The target is a bacterial TfoX/Sxy family protein: MTTSSFVEFILDQLDGLPDVVSKRMFGGHGLYAGGVFIGIFADGLLYLKTDTTTRQPYIEAGMGPFQFQEKTLKNYYQVPVDVLEDTDTLKSWAQQSIKVAQAG

The starting antibody Fv, with its heavy (H:) and light (L:) chains each numbered sequentially: VH: QVQLVQSGAEVKKPGASVKVSCKAFGYTLTHDVIHWVRQAPGQGLEWVGWINISEGYTRYAQKFQGRVTMTRDTSISTAYMELSRLRSDDTAVYYCARQNLTFYRHPKFYWGQGTMVTVSS VL: DIQMTQSPSSVSASVGDRVTIACQASQSISKNLNWYQQRPGKAPQLLIYKASNLESGVPSRFSGSGSGTDFTLTINSLQPEDFATYYCQQFRRGALTFGGGTKLEIK

The two are predicted to dock like this:
Amino acid sequence: MTTSSFVEFILDQLDGLPDVVSKRMFGGHGLYAGGVFIGIFADGLLYLKTDTTTRQPYIEAGMGPFQFQEKTLKNYYQVPVDVLEDTDTLKSWAQQSIKVAQAG
Amino acid sequence: QVQLVQSGAEVKKPGASVKVSCKAFGYTLTHDVIHWVRQAPGQGLEWVGWINISEGYTRYAQKFQGRVTMTRDTSISTAYMELSRLRSDDTAVYYCARQNLTFYRHPKFYWGQGTMVTVSS
Amino acid sequence: DIQMTQSPSSVSASVGDRVTIACQASQSISKNLNWYQQRPGKAPQLLIYKASNLESGVPSRFSGSGSGTDFTLTINSLQPEDFATYYCQQFRRGALTFGGGTKLEIK
Repeated sequence: MTTSSFVEFILDQLDGLPDVVSKRMFGGHGLYAGGVFIGIFADGLLYLKTDTTTRQPYIEAGMGPFQFQEKTLKNYYQVPVDVLEDTDTLKSWAQQSIKVAQAG
Repeated sequence: QVQLVQSGAEVKKPGASVKVSCKAFGYTLTHDVIHWVRQAPGQGLEWVGWINISEGYTRYAQKFQGRVTMTRDTSISTAYMELSRLRSDDTAVYYCARQNLTFYRHPKFYWGQGTMVTVSS
Repeated sequence: DIQMTQSPSSVSASVGDRVTIACQASQSISKNLNWYQQRPGKAPQLLIYKASNLESGVPSRFSGSGSGTDFTLTINSLQPEDFATYYCQQFRRGALTFGGGTKLEIK
């Protein structure tokens, strides 16, 4: 699966959320919903914005934070594959990321 | 080609601890989860827990909470499982299994050869 | 945690038979289920991933189906090398759970 194909797959999975788009950035793509930045596409993976109240399910699934140029973006955690392929759960997690992004 | 090579068989007395290693060859453990699964003689497969290699996060099955510790040394691509206060019913083959986290290849699991741990008085 | 119930625990069959093995999850796991074959003294070997996809090199007489809570492994036209123990394994949300296994024995 190419990076472009993966981005399109995720956008299709999030169909029904307001104004879901991807934009090229930083050697990858940014994920936006409702005009707020909620996630990062990198290396065939999706990372969603989290805070201390939303992060635990990612950690319990064995997922870690996004790392870029030896920096750790501790608020963006990898989405496990079973969630990527579970449309209802992925939408729920993306909706949580929108709330986190709006609050901050 | 990924290979997981585990440490050799162990014979222990009740009350002792055992530490089993799992070394990756042909691949650097970075964004992987290493699971530990055991199988008592004539029995089924039982999940012990996992360690996330990059962050060191762990999750243990409730049965093993307080007796198991999983660690890793990323510099030598090696994961470890230590089980303490051994009992005779801990006698089993202990497997490590790599879960690759990349979407394209997930959910395939790659298994080590197993390590027999025998606990007898 | 998600519990996996596998049935039957054993089955006796002849070469050429069709065998069906079932797994049921205590809650929906979508298609996040693998099937393994294990020969005595060996590590489990992947047969089917994501409920229905054959692993490379697995003969087409093996097939998997199901989604949600109910899953089936089918072996058509059983061969002598198929006599082994079979396990289902769920992988939703990081924790692994295995079915109790099905030992397939020659009749």

All structures and binding effects described here are predictions, and none has been measured.

## Mutant 1: CDR-L3

Is L:Gly94Met predicted to compromise recognition of the target? Yes, severely. In the template, meaning the best design so far, L:Gly94 just grazes target Glu60 and Ala61. With methionine, the antibody cannot be placed reliably on the target, perhaps because a long side chain has no room there.

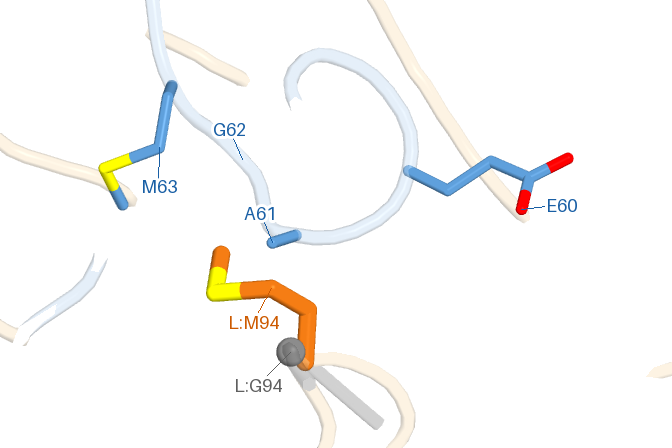
L:Gly94Met laid onto the template's pose, with the old residue in gray, the new in orange and target Glu60, Ala61, Gly62 and Met63 in blue. The close-ups each come from a single predicted structure, whose polar contacts are dashed; the text counts only contacts that most of the models share.

## Mutant 2: CDR-H2

Is the modelled binding of H:Tyr57Asn stronger or weaker? Much weaker. The tyrosine rests against target Ile59 and hydrogen-bonds to target Tyr77, whereas the mutant has no dependable binding geometry. Asparagine can form hydrogen bonds too, but probably lacks the reach and nonpolar surface to serve both partners.

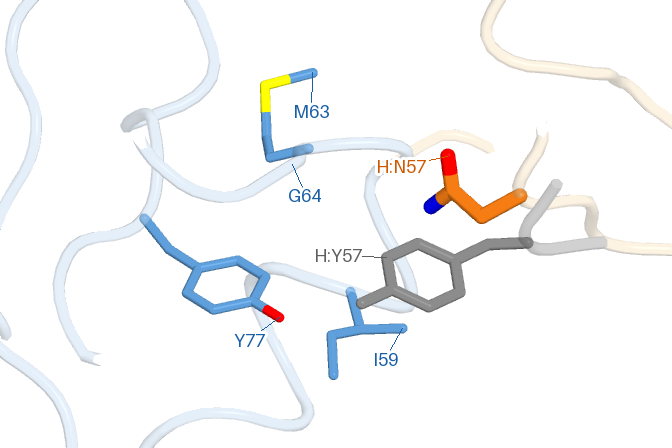
H:Tyr57Asn beside target Ile59, Met63, Gly64 and Tyr77.

## Mutant 3: CDR-H2 and CDR-H3

Is H:Trp50Ser/H:Phe103Met predicted to improve on the template? No, it is a large step backward. H:Trp50 lies against target Glu60 and Gly62, while H:Phe103 only brushes target Leu45. The mutant's placement is uncertain. Losing the broad indole ring is a plausible cause, though neither replacement is tested alone.

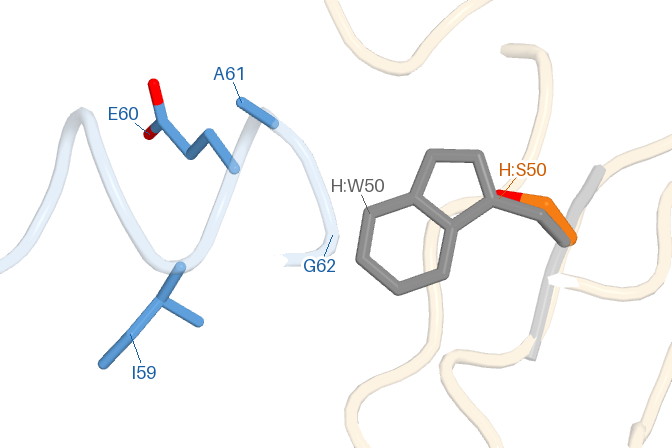
H:Trp50Ser laid onto the template's pose, near target Ile59 to Gly62.

## Mutant 4: CDR-H3 and CDR-L3

Any predicted binding benefit from H:Phe103Lys/L:Arg93Val? None; the pair is a serious liability. L:Arg93 forms salt bridges with target Asp82 and Asp86, a hydrogen bond to Thr89, and another from its backbone to Asp82. No trustworthy complex emerges for the mutant. Short, branched valine may fit poorly, or lysine's charge may be unwelcome beside target Leu45.

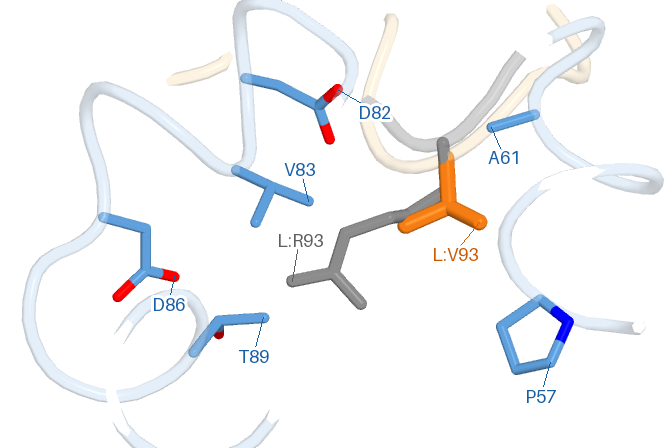
L:Arg93Val with target Asp82, Val83, Asp86 and Thr89.

## Mutant 5: CDR-H2 and CDR-H3

Does H:Glu55Asp/H:His106Phe lose predicted affinity? Yes, a great deal. H:Glu55 touches target Pro65 and hydrogen-bonds to Gln67, while H:His106 has no lasting target contact. The mutant's contacts cannot be assigned. Aspartate may be too short, or phenylalanine may disturb CDR-H3, and the two effects cannot be separated.

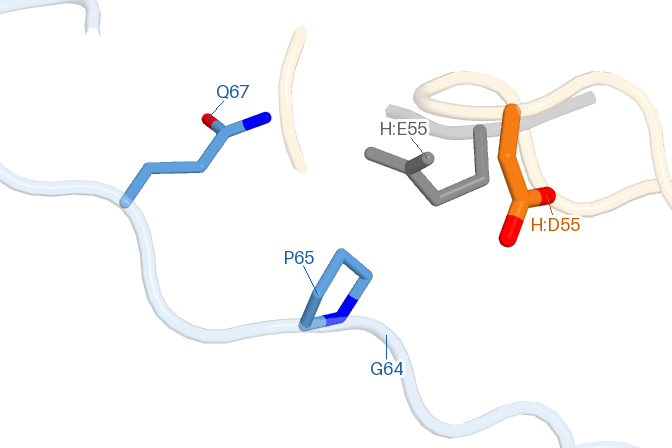
H:Glu55Asp near target Gly64, Pro65 and Gln67.

## Mutant 6: CDR-H2 and CDR-H3

Does H:Trp50Ser/H:Thr102Ile compromise recognition? Yes, predicted recognition suffers badly. H:Thr102 only skims target Leu45, whereas H:Trp50 covers target Glu60 and Gly62. Both mutants carrying H:Ser50 lack a clear binding mode, which points toward the missing ring without isolating its effect.

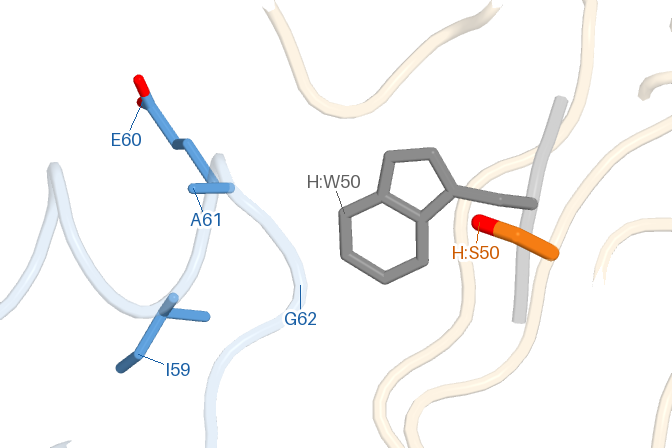
H:Trp50Ser facing target Ile59, Glu60, Ala61 and Gly62.

## Mutant 7: CDR-L3

Stronger or weaker: which describes the computed binding of L:Arg93Thr? Far weaker. Threonine cannot reproduce arginine's salt bridges to target Asp82 and Asp86, and the mutant's position on the target is unresolved. Besides the lost contacts, branching close to the main chain may disturb the backbone hydrogen bond to Asp82.

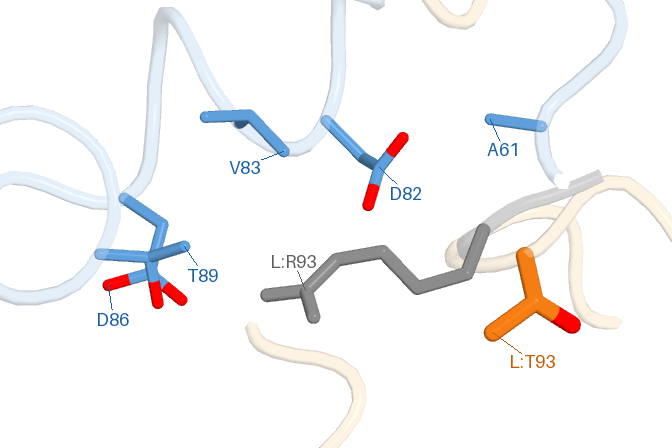
L:Arg93Thr laid onto the template's pose, near target Asp82, Val83, Asp86 and Thr89.

## Mutant 8: CDR-H3

Is H:Tyr104Asn expected to be an improvement on the template? No, it is a step backward. The tyrosine leans on target Met1, and the asparagine mutant gives no reliable complex. A small polar amide is probably a poor substitute for an aromatic ring beside methionine. The starting design remains the template.

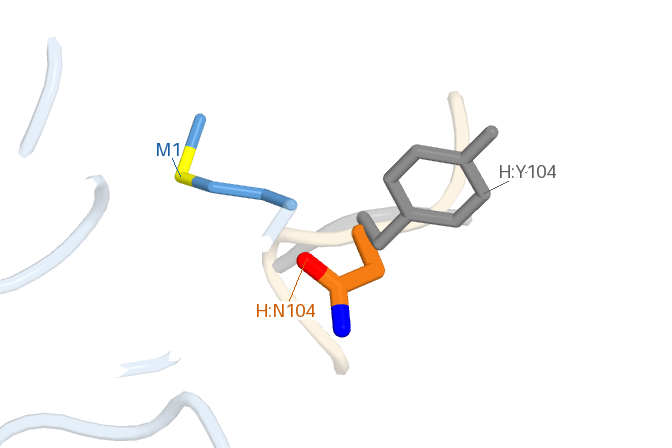
H:Tyr104Asn next to target Met1.

## Mutant 9: CDR-H1 and CDR-H3

Any binding benefit from H:Val33Leu/H:Arg105Leu? Yes, a predicted benefit, and both replacements enter the template. H:Leu33 sits against target Gly62 as valine did, and its extra length may fill the space better. H:Leu105 lightly touches target Met1, where arginine had no steady partner. This comparison alone cannot credit either change.

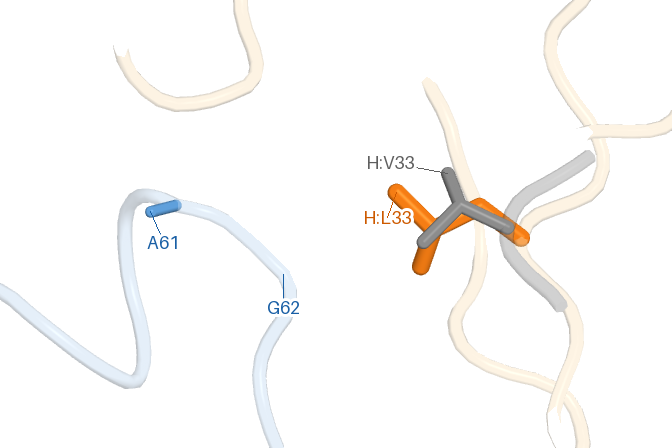
H:Val33Leu beside target Ala61 and Gly62.

## Mutant 10: CDR-H3

Does H:Phe103Gly lose affinity for the target? No, it gains predicted affinity and becomes the template. Phenylalanine only brushed target Leu45, and glycine makes similarly faint contact with Asp43, Gly44 and Leu45. These contacts explain little, but shedding the ring and freeing the backbone may let the loop settle closer.

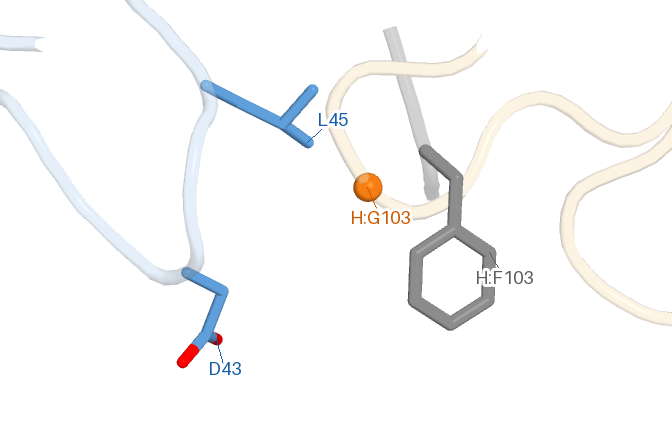
H:Phe103Gly near target Asp43 and Leu45.

## Mutant 11: CDR-H1 and CDR-H3

Is recognition compromised by H:His31Tyr/H:Leu101Glu? Yes, it is predicted to fall sharply. H:His31 grazes target Gln67, and the backbone of H:Leu101 hydrogen-bonds to target Gln78. The mutant cannot be positioned with confidence. Glutamate could in principle keep a backbone bond, so the cost may lie in burying its charge, or in tyrosine's bulk.

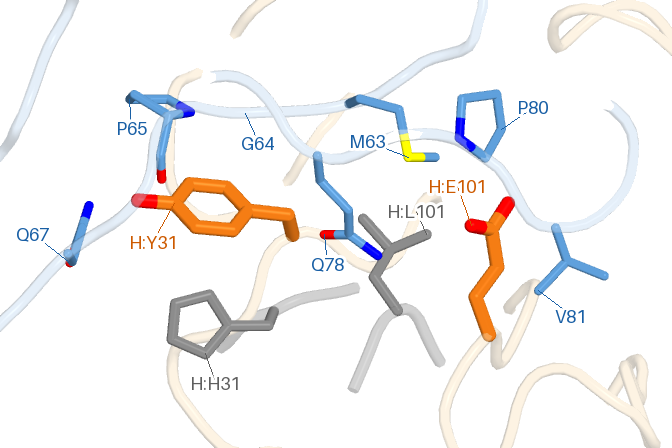
H:His31Tyr/H:Leu101Glu laid onto the template's pose, with target Met63, Pro65, Gln67 and Gln78.

## Mutant 12: CDR-H2

Should we expect stronger or weaker binding from H:Asn52Tyr? Much weaker. The asparagine hydrogen-bonds to the backbone of target Gly62, and no convincing arrangement is found with tyrosine. Since H:Leu33 and H:Trp50 also crowd around that glycine, a large ring probably cannot fit and keep the bond.

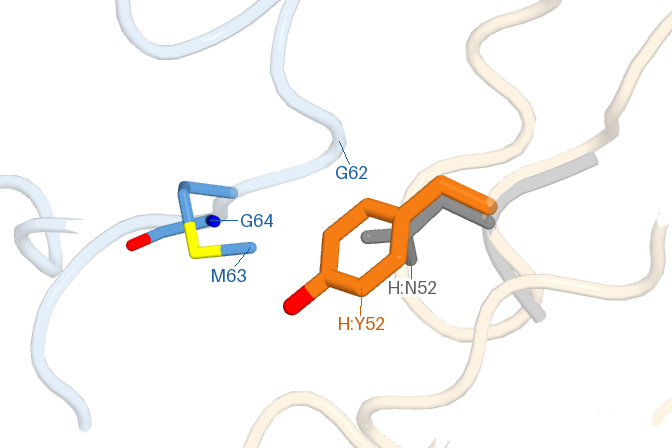
H:Asn52Tyr laid onto the template's pose, beside target Gly62, Met63 and Gly64.

## Mutant 13: CDR-H3

Is H:Tyr104Phe predicted to improve on the template? No, the two are roughly equal, and tyrosine stays. Either ring nestles against target Met1, Phe6 and Gly44. In this template, the aromatic surface appears to matter more than the hydroxyl.

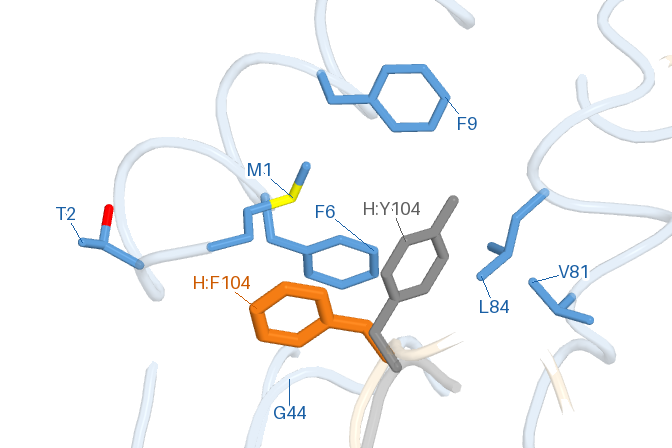
H:Tyr104Phe among target Met1, Phe6, Phe9, Gly44, Val81 and Leu84.

## Mutant 14: CDR-L3

Any computed binding benefit from L:Arg93Glu? None; it is a major liability. The arginine pairs with target Asp82 and Asp86, bonds to Thr89 and, in this template, also lies against Val83. Glutamate leaves the complex ill-defined, plausibly because the aspartates repel its negative charge.

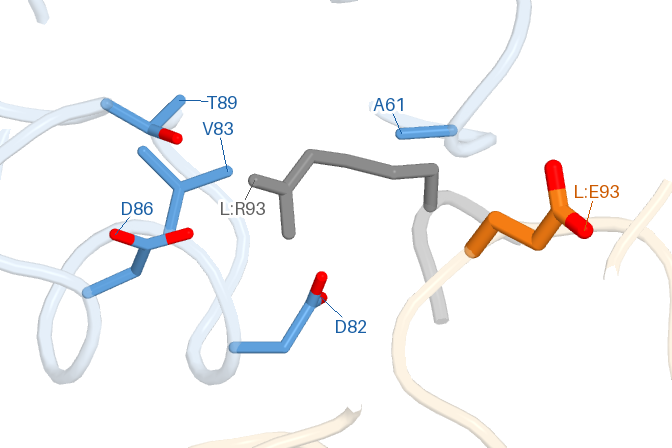
L:Arg93Glu laid onto the template's pose, facing target Asp82, Val83, Asp86 and Thr89.

## Mutant 15: CDR-H3 and CDR-L3

Does H:Tyr104Val/L:Arg93Phe lose affinity? Yes, predicted affinity drops. H:Val104 holds none of the ring's contacts with target Met1, Phe6 and Gly44, although H:Leu105 now presses on Met1. L:Phe93 keeps the backbone bond to target Asp82 and the contact with Val83, but loses the salt bridges and the bond to Thr89. Neighbouring L:Arg92 takes over target Asp86 and Thr89, which may soften the loss. Either replacement could be responsible for the drop.

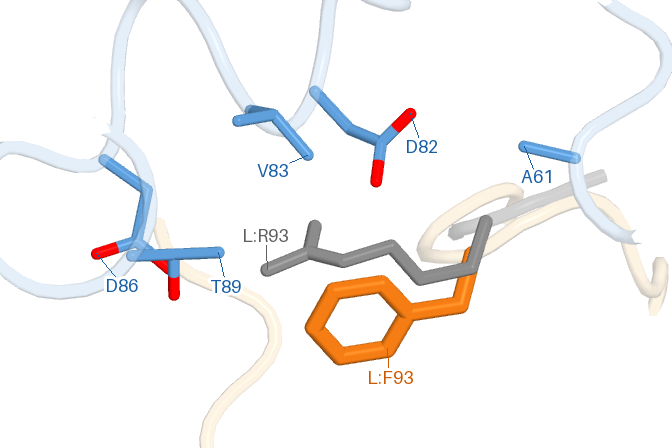
L:Arg93Phe with target Asp82, Val83, Asp86 and Thr89.

## Mutant 16: CDR-L3

Does L:Arg93Pro compromise modelled recognition? Yes, heavily. Proline removes the side chain that engages target Asp82, Val83, Asp86 and Thr89, and no credible binding mode remains. It also lacks a backbone NH and restricts the loop's shape, so the main-chain bond to Asp82 is a likely casualty.

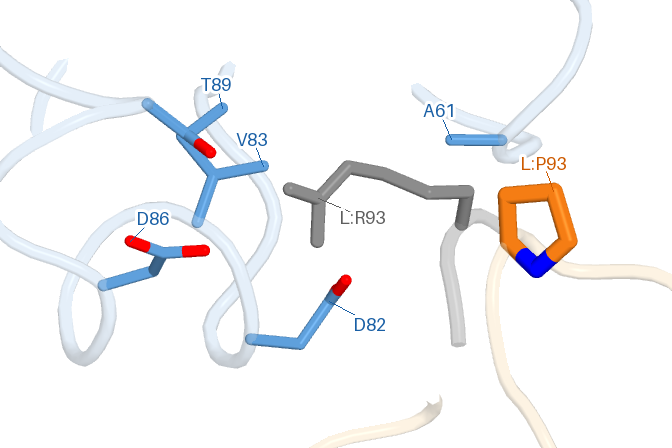
L:Arg93Pro near target Asp82, Val83, Asp86 and Thr89.

## Mutant 17: CDR-H3

Is predicted binding stronger or weaker with H:Leu105Arg? Stronger, so the starting residue returns to the template. Leucine had no persistent contact in the preceding template, and arginine only grazes target Val81. The benefit may be indirect, since H:Tyr104 gains a backbone-to-backbone hydrogen bond with target Gly44 and a contact with Glu85. The result also hints that H:Val33Leu drove the gain in mutant 9, although H:Phe103 was still present then.

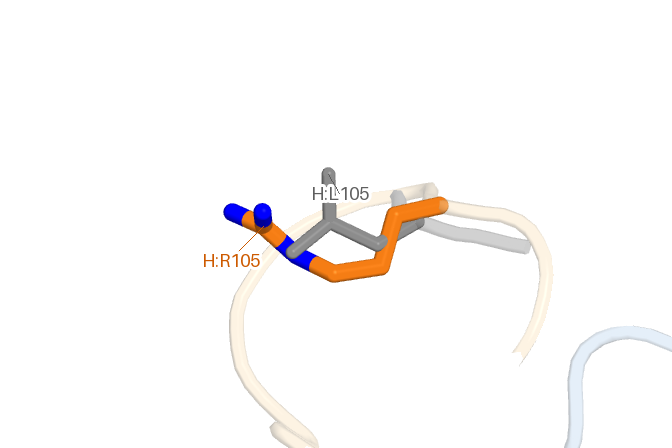
H:Leu105Arg, with no target residue close enough to be drawn.

## Mutant 18: CDR-H2 and CDR-L3

Is H:Ser54Lys/L:Arg93Leu predicted to be an improvement on the template? Yes, and both replacements are kept. Where serine scarcely reached target Gln67, the longer H:Lys54 lies along it and forms a hydrogen bond. L:Leu93 retains the backbone bond to target Asp82 but gives up arginine's other contacts, so those salt bridges are dispensable in this setting. The lysine may outweigh a loss, or leucine may itself suit the site; neither is tested alone.

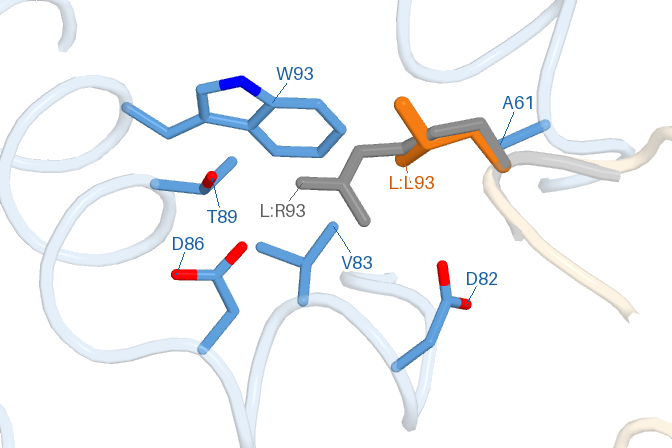
L:Arg93Leu with target Asp82, Val83, Asp86, Thr89 and Trp93.

## What does this target want from a binder?

Mutant 18 is the best design overall, with far better predicted binding than the start. It carries H:Val33Leu/H:Ser54Lys/H:Phe103Gly/L:Arg93Leu.

Its sequence: VH: QVQLVQSGAEVKKPGASVKVSCKAFGYTLTHDLIHWVRQAPGQGLEWVGWINIKEGYTRYAQKFQGRVTMTRDTSISTAYMELSRLRSDDTAVYYCARQNLTGYRHPKFYWGQGTMVTVSS VL: DIQMTQSPSSVSASVGDRVTIACQASQSISKNLNWYQQRPGKAPQLLIYKASNLESGVPSRFSGSGSGTDFTLTINSLQPEDFATYYCQQFRLGALTFGGGTKLEIK

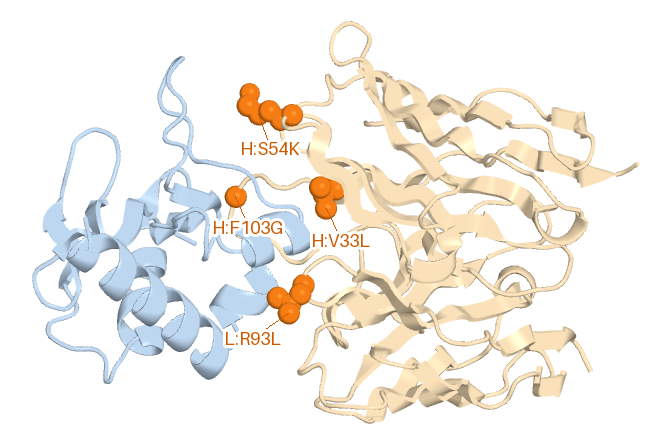
The whole final complex, with the target in pale blue, the binder in pale orange and the side chains that differ from the start as orange spheres.

Around target Ile59 to Gly62, the predictions favor broad aromatic side chains at H:Trp50 and H:Tyr57, an aliphatic one at H:Leu33 and a compact hydrogen-bonding one at H:Asn52. H:Arg59 adds a bond to the backbone of target Glu60. Nearby, the long polar side chains of H:Lys54 and H:Glu55 reach target Gln67 and Pro65, respectively.

In CDR-H3, they favor a ring at H:104, flanked by H:Gly103 and H:Arg105. In the final complex, H:Tyr104 fits against a nonpolar patch of target Met1, Phe6, Phe9, Val81 and Leu84, and hydrogen-bonds to Gly44 and Glu85. The backbone of H:Leu101 holds target Gln78.

On the light chain, L:Lys50 forms a salt bridge with target Glu85, and L:93 makes a backbone bond to target Asp82. The favored designs make that bond with arginine, or with leucine when H:Lys54 is also present.

The predictions argue against methionine at L:94, tyrosine at H:52, and threonine, glutamate or proline at L:93. They also disfavor trading the rings at H:57, H:104 and probably H:50 for small side chains.